Biochemist: The target is an acylphosphatase from Alphaproteobacteria, possibly just one domain of it, paired with an 81-residue minibinder.

Target sequence: MQAVRVRIFGQVQGVGYRQWVEVTARANGLTGWVRNRADGSVEAIFQGTVVQVQQIVADCRRGPISARVSHVESEEVSFDPALAASFVRLSTV

Starting binder: GNPFSTPAEKRMARRILRRLEKPFKNIREGTEVAVAIENELRRYPGSPAADRVRRRLKRVVRRLGSMDMRLDRREQIAEAL

Predicted structure:
């Protein structure tokens, strides 16, 4: 199991990014969350198998068809069992 | 690459455009449909028929994202009251 935090920069808000993340993460059995940030970026935590986590992080560099991703930052974080039940969208911060 | 679409590519495009004409029950259904279509379209790089679908799909996905942003803003305002 692996947990990764990402920050996605570019034209990534108002273009279906969070929805794309939710659908993709749930379809692959990933848990965690996604949210918009006030600075215009998207932030997420992905938890799952190493293969599934690495795949979605790679997919974030592309995003949904309407997005224009300029940069993705990622860092490995500790797996959090409290986040293991679902994948959810959080409020903008 | 080839500037013409094959009959199979044209059939794929008509099927998808017809699906996109139908209303979605909600933002989640619309997003699931859009993701599936994006995945299918990656099989057809350089296809004019697929490019037509990509253009329509971009508009659909932007509308879904705008609807979601409007709902998010309404919730923030309601919580502030």
């Amino acid at each position: 199991m692996q947990a990764v935090r990402v920050r996605i920069f570019g034209q990534v808000q108002g273009v279906g990014y969070r929805q794309w993340v939710e659908v993709t993460a749930r379809a692959n059995g990933l848990t965690g969350w996604v949210r918009n940030r006030a600075d215009g970026s998207v932030e997420a935590i992905f938890q799952g198998t190493v293969v599934q986590v690495q795949q979605i992080v790679a997919d974030c560099r592309r995003g949904p068809i309407s997005a224009r991703v300029s940069h993705v930052e990622s860092e490995e974080v500790s797996f959090d069992p409290a986040l293991a039940a679902s994948f959810v969208r959080l409020s903008t911060v | 690459g080839n500037p013409f679409s094959t009959p199979a590519e044209k059939r794929m495009a008509r099927r998808i455009l017809r699906r996109l004409e139908k209303p979605f029950k909600n933002i989640r259904e619309g997003t699931e449909v859009a993701v599936a279509i994006e995945n299918e379209l990656r099989r057809y790089p350089g296809s004019p028929a697929a490019d037509r679908v990509r253009r329509r799909l971009k508009r659909v996905v932007r509308r879904l994202g705008s609807m979601d942003m409007r709902l998010d803003r309404r919730e923030q305002i309601a919580e502030a009251l």

What is the site like?

Structural biologist: It spans a target helix bearing Arg18, Gln19, Trp20 and Val23, and loops including Gln13 to Gly16, Gly63 to Ser66, and Arg89 to Thr92. Two binder helices face it. Every structure here is computed, and every verdict on binding comes from a prediction, not a measurement.

Biochemist: On the binder's first helix, Arg42 sits near a like charge, the target's Arg62. What does R42W do?

Structural biologist: It is computed to be unfavorable. Tryptophan removes the like-charge pairing and rests against that arginine, so the contacts don't explain the loss.

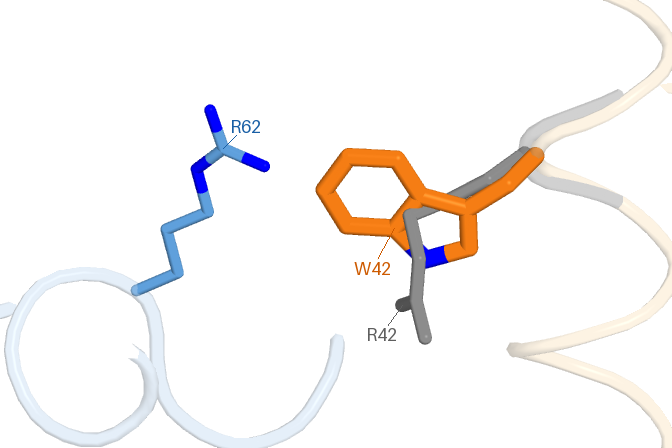
R42W beside the target's Arg62, with the old side chain gray, the new one orange and target residues blue. Each close-up shows one of several predicted models, with close polar atoms joined by dashes; only those that persist from model to model count as bonds in the text.

Biochemist: Ile27, on the same helix, only grazes the target's Gln19. How about I27E?

Structural biologist: It is predicted to be tolerated, with no real gain, and isn't kept. Glu27 forms a salt bridge with the target's Arg89 and hydrogen-bonds to Gln19, as does the backbone of binder Leu64. But binder Asp68 loses its own bond to Gln19, so the changes may cancel.

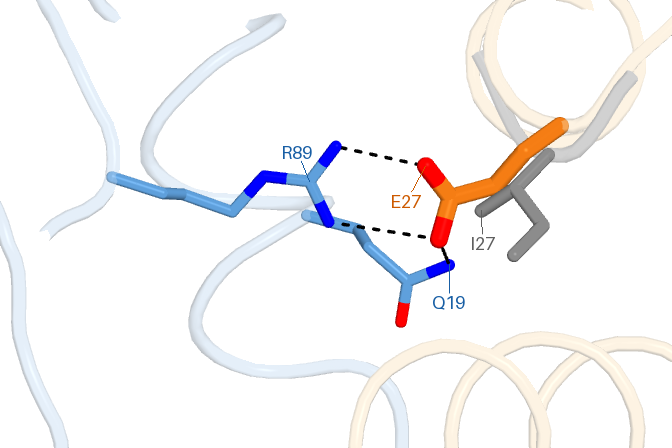
I27E with the target's Gln19 and Arg89.

Biochemist: On the second helix, Arg54 lies against the target's Ile65. And R54W?

Structural biologist: That variant is a poorer predicted binder, with no reliable placement on the target. A rigid ring may fit less easily than a flexible chain.

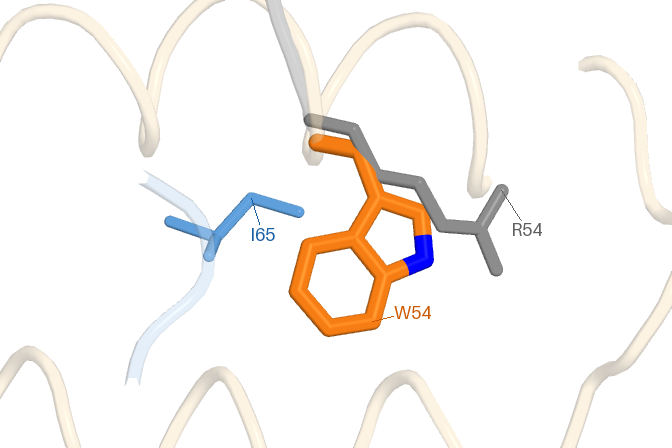
R54W with the target's Ile65.

Biochemist: Binder Glu38 touches the target's Pro64 and Ile65 and hydrogen-bonds to the Ile65 backbone. Binder Asp72 pairs with target Arg18 and hydrogen-bonds to Thr92. What comes of E38I+D72W?

Structural biologist: The pair is predicted to be severely damaging, and the docking becomes uncertain. Neither new side chain can replace a carboxylate's bonds, though I can't apportion the blame.

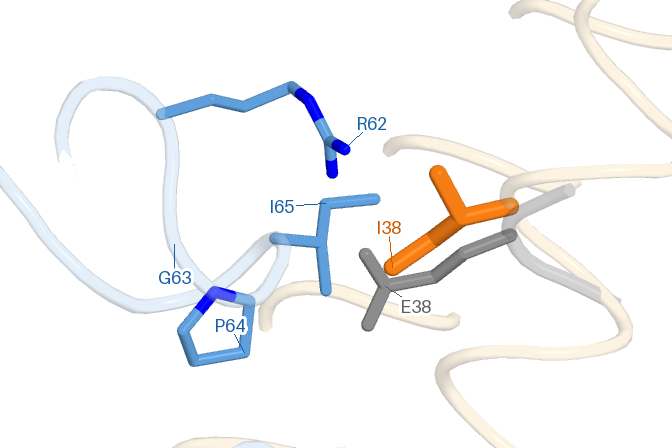
E38I, overlaid on the earlier pose, with the target's Arg62 to Ile65.

Biochemist: What about I27V+R62Q? Binder Ile27 skims the target's Gln19, and the binder's own Arg62 skims target Gly14 and Ser66.

Structural biologist: Together they are computed to be unfavorable. Both replacements keep the same faint contacts, which leaves the result unexplained.

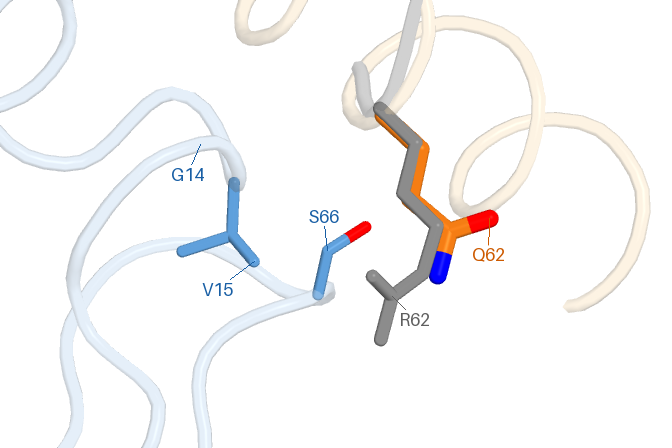
R62Q with the target's Gly14, Val15 and Ser66.

Biochemist: Asp68, on the second helix, forms salt bridges with the target's Arg18 and Arg89, and both touches and hydrogen-bonds to Gln19. How does D68A fare?

Structural biologist: It is a far poorer predicted binder, and no dependable pose emerges. A methyl group offers neither charge nor hydrogen bonds, so an anchor is probably lost.

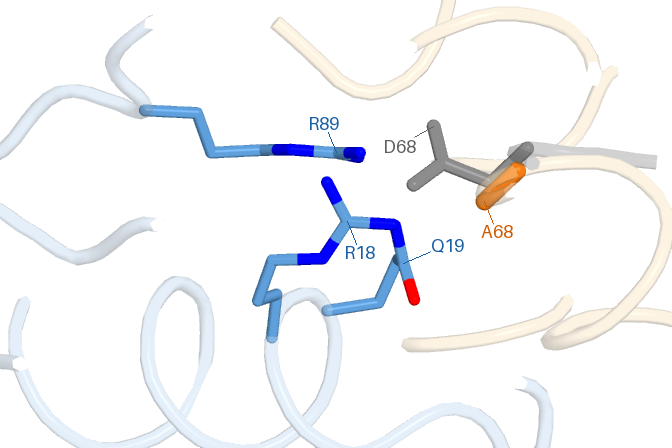
D68A with the target's Arg18, Gln19 and Arg89.

Biochemist: And D68T, putting a hydroxyl among those same partners?

Structural biologist: That too is computed to be strongly unfavorable, with the binder's position unresolved. Polarity alone seems insufficient beside two arginines.

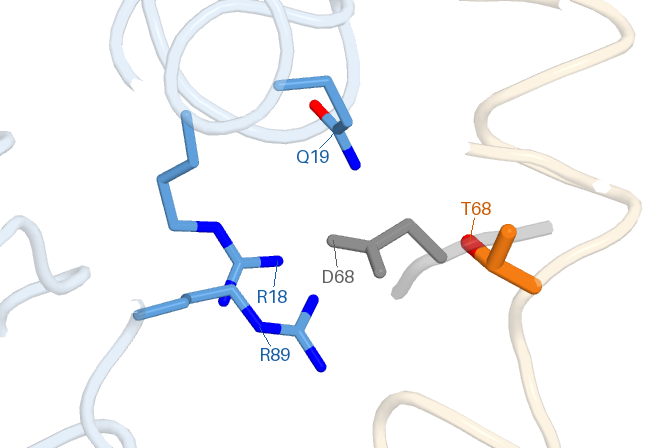
D68T, overlaid on the earlier pose, with the target's Arg18, Gln19 and Arg89.

Biochemist: Val35, on the first helix, sits against the target's Trp20 and Val23. What does V35I give?

Structural biologist: A better predicted binder, which becomes the working design. Ile35 keeps both partners, and binder Glu38 gains a salt bridge with the target's Arg62. The extra carbon may fill this hydrophobic patch more snugly.

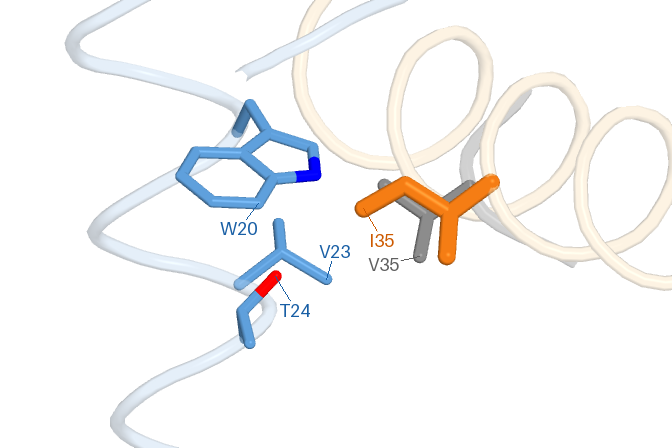
V35I with the target's Trp20, Val23 and Thr24.

Biochemist: Binder Arg54 touches the target's Ile65, and binder Met69 covers its Gly14. What happens with R54M+M69R?

Structural biologist: The combination is predicted to be very damaging. Met54 still meets Ile65, but Arg69 only brushes Gly14 and Arg18. Binder Glu38 loses its salt bridge, although binder Arg28 and Glu79 pick up the target's Arg26 and Ser91, respectively. A positive charge near Arg18 is a plausible culprit, but it isn't tested alone.

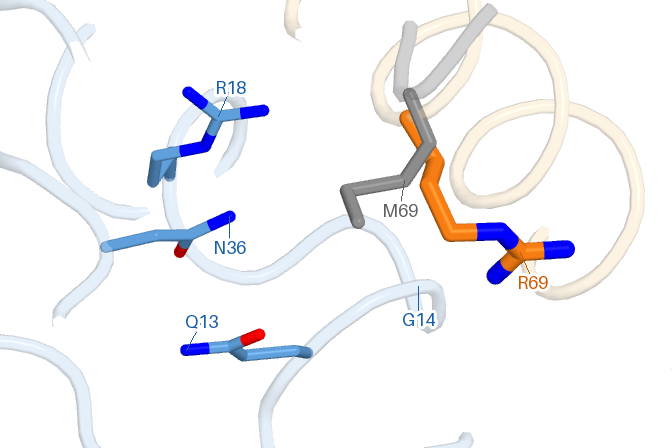
M69R with the target's Gln13, Gly14, Arg18 and Asn36.

Biochemist: Pro7, early in the first helix, has no lasting contact with the target. Does P7G matter?

Structural biologist: It is computed to be neutral and isn't carried forward. Glycine likewise stays clear of the target, which probably explains the indifference.

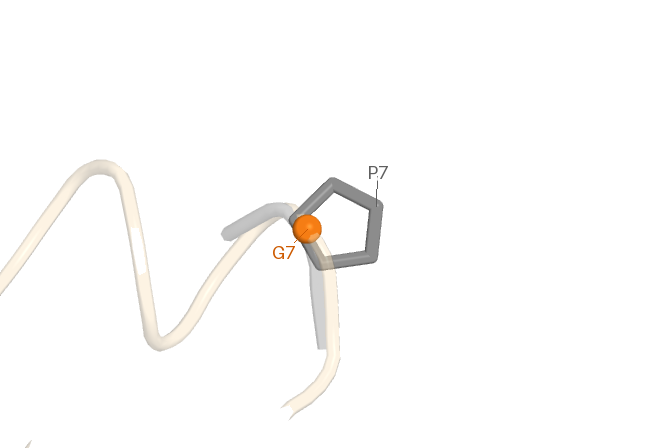
P7G, with no target residue near enough to draw.

Biochemist: Take R42K+K58H. Binder Arg42 is near the target's Arg62, and binder Lys58 leans on its Ile65.

Structural biologist: This is a poorer predicted binder than the working design. Lys42 makes no stable contact, while His58 trades Ile65 for Ser66, touching it and forming a backbone hydrogen bond. Losing lysine's long aliphatic stretch against Ile65 may hurt, though either edit could be responsible.

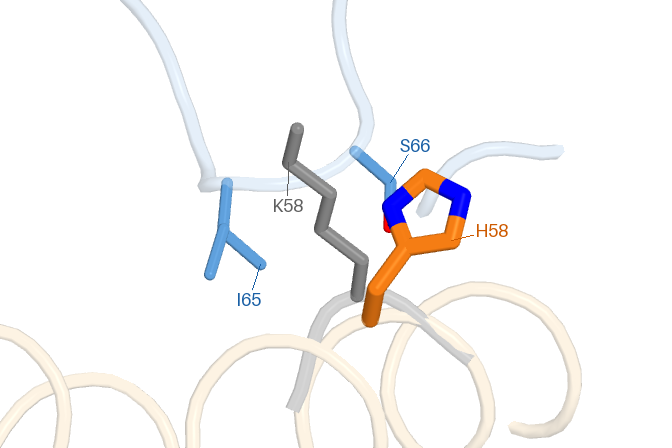
K58H with the target's Ile65 and Ser66.

Biochemist: Binder Arg62 lightly touches the target's Gly14, Val15 and Ser66, and binder Gly65 just reaches Gly14 to Gly16 and Gln19. What about R62Q+G65S?

Structural biologist: It is computed to be highly unfavorable. Ser65 hydrogen-bonds to the target backbone from Gly14 to Gly16 and presses on Val15, while Gln62 only grazes Ser66. The binder loses Glu38's salt bridge, Val61's contact with Ser66 and Met69's with Gly14. Even a small side chain may prop the helix away from this loop, though the glutamine could contribute.

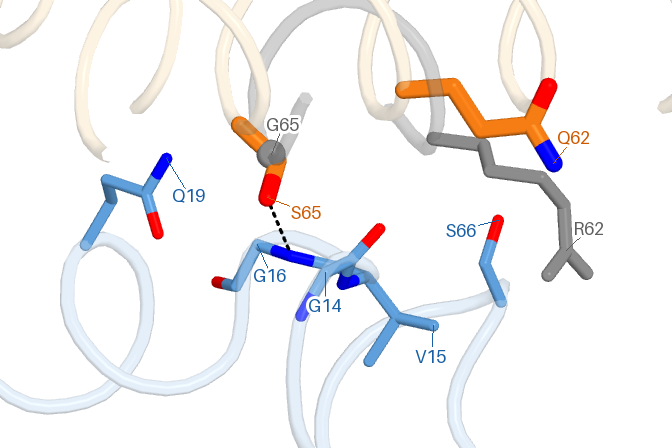
G65S and R62Q with the target's Gly14 to Gly16, Gln19 and Ser66.

Biochemist: Binder Glu38 holds the target's Arg62 and Ile65, and binder Asp68 holds Arg18, Gln19 and Arg89. How does E38D+D68G come out?

Structural biologist: As a much poorer predicted binder, without a trustworthy pose. Removing the Asp68 carboxylate could suffice, so this says little about shortening the acid at 38.

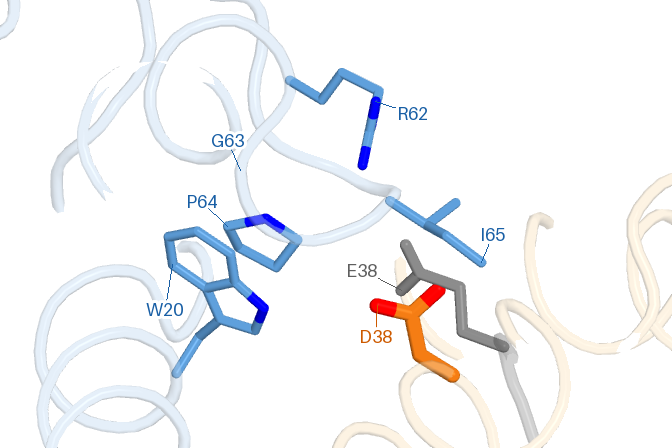
E38D with the target's Trp20 and Arg62 to Ile65.

Biochemist: What if D68W sets a large ring where the aspartate meets those two target arginines and Gln19?

Structural biologist: It is predicted to be heavily damaging, and the complex can't be modelled with confidence. Small, polar and bulky replacements all fare badly, which points to the missing charge.

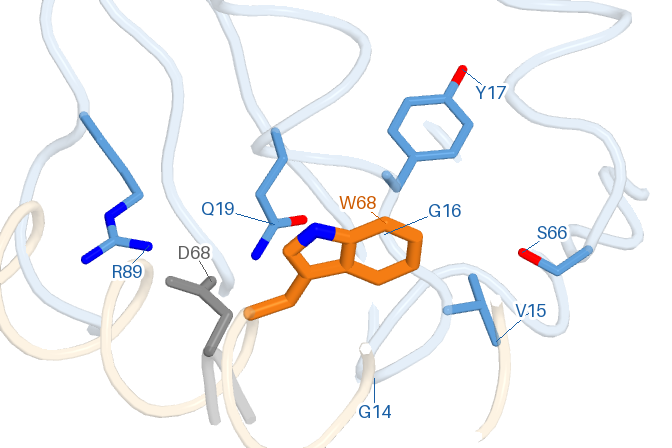
D68W, overlaid on the earlier pose, with target residues including Gly14 to Gly16, Gln19 and Arg89.

Biochemist: On the second helix, Val61 touches the target's Ile65 and Ser66, while Arg74 has no persistent partner there. What does V61Y+R74I do?

Structural biologist: It is computed to be strongly favorable, and both edits join the working design. Tyr61 keeps those contacts and adds Pro64, while Ile74 stays off the target. Binder Phe24 now meets target Arg89, and binder Arg28 packs and forms a salt bridge with target Glu22. An aromatic ring covering more of the loop is the likelier cause, but an indirect effect of Ile74 can't be excluded.

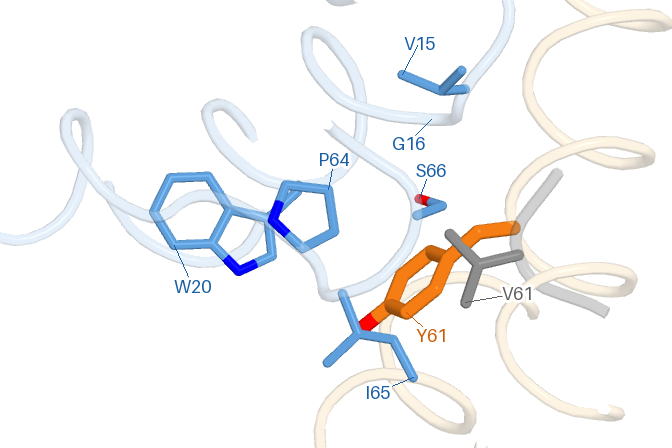
V61Y with the target's Trp20, Pro64, Ile65 and Ser66.

Biochemist: With binder Glu38 still on the target's Arg62 and Ile65, and Asp68 on Arg18, Gln19 and Arg89, how does E38L+D68S fare?

Structural biologist: The variant is a far poorer predicted binder and docks differently. Leu38 has no regular partner, and Ser68 merely touches Gln19. Both acids probably help fix the binder's orientation, though their effects aren't separated.

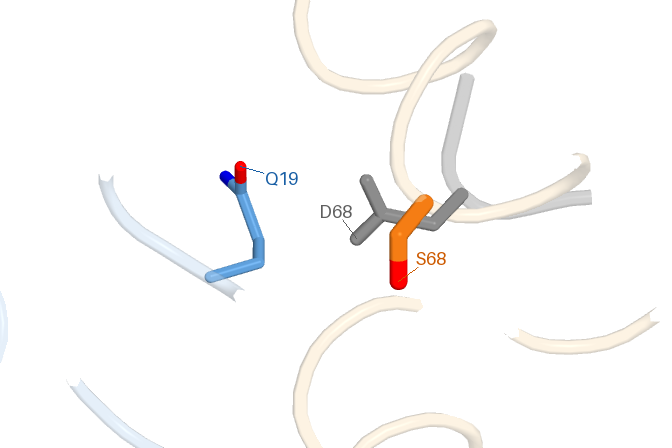
D68S with the target's Gln19, the old binder overlaid on the new pose.

Biochemist: Binder Ile35 contacts the target's Trp20 and Val23, and binder Arg54 now hardly reaches Ile65. And I35V+R54E?

Structural biologist: The pair is predicted to be tolerated, about level with the working design, which stays. Val35 keeps Val23 but loses Trp20, while Glu54 settles against Ile65. These may offset each other, or isoleucine may matter less with Tyr61 present.

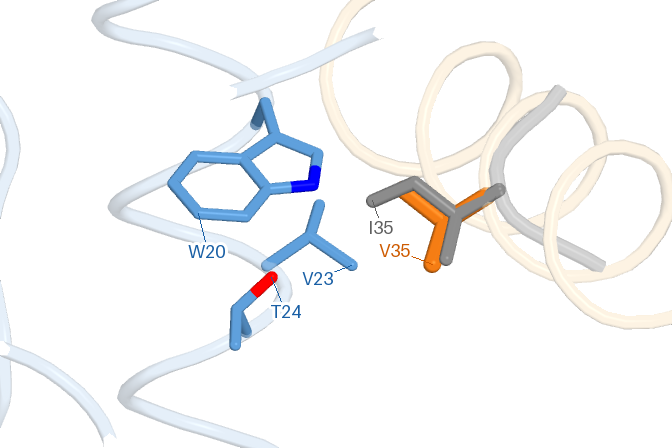
I35V with the target's Trp20, Val23 and Thr24.

Biochemist: Binder Leu57 rests on the target's Ile65, and Tyr61 spans Pro64 to Ser66. What is the result of L57K+Y61D?

Structural biologist: It is computed to be very unfavorable, with no convincing docked arrangement. Two charges replace the hydrophobic cover over Ile65, and burying them there is probably costly.

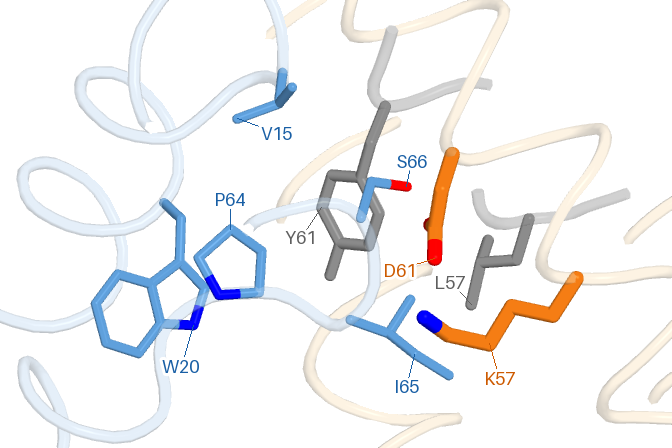
Y61D and L57K with the target's Val15, Trp20 and Pro64 to Ser66.

Biochemist: Which design comes out best overall?

Structural biologist: The one carrying V35I+V61Y+R74I, a far better predicted binder than the start, with a confidently modelled interface.

Its sequence: GNPFSTPAEKRMARRILRRLEKPFKNIREGTEVAIAIENELRRYPGSPAADRVRRRLKRVYRRLGSMDMRLDRIEQIAEAL

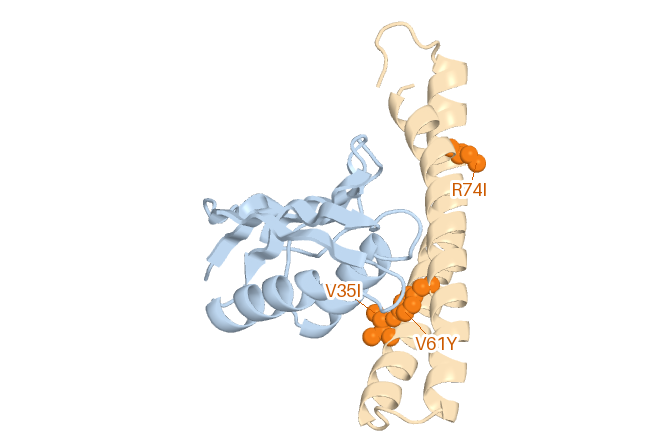
The final complex, with the target pale blue, the binder pale orange and side chains that differ from the start as orange spheres.

Biochemist: So what does this target want from a binder?

Structural biologist: The predictions favor acids facing its arginines. The clearest case is binder Asp68, against target Arg18, Arg89 and Gln19. Binder Asp72 joins that cluster, and Glu38 holds the target's Arg62 and Ile65 backbone, though those two are only edited in pairs.

They also favor hydrophobic cover: isoleucine at binder position 35 over target Trp20 and Val23, with valine sometimes sufficient, and Leu57, the stem of Lys58 and an aromatic Tyr61 over the target's Pro64 to Ser66. Binder Gly65 and Met69 seem best left as they are beside the target's Gly14 loop.

The predictions argue against removing the charge at binder position 68, placing tryptophan at 42 or 54 and, on paired edits alone, charging 57 and 61 together or putting arginine at 69. Extra hydrogen bonds bring no predicted gain here when existing contacts are lost along the way.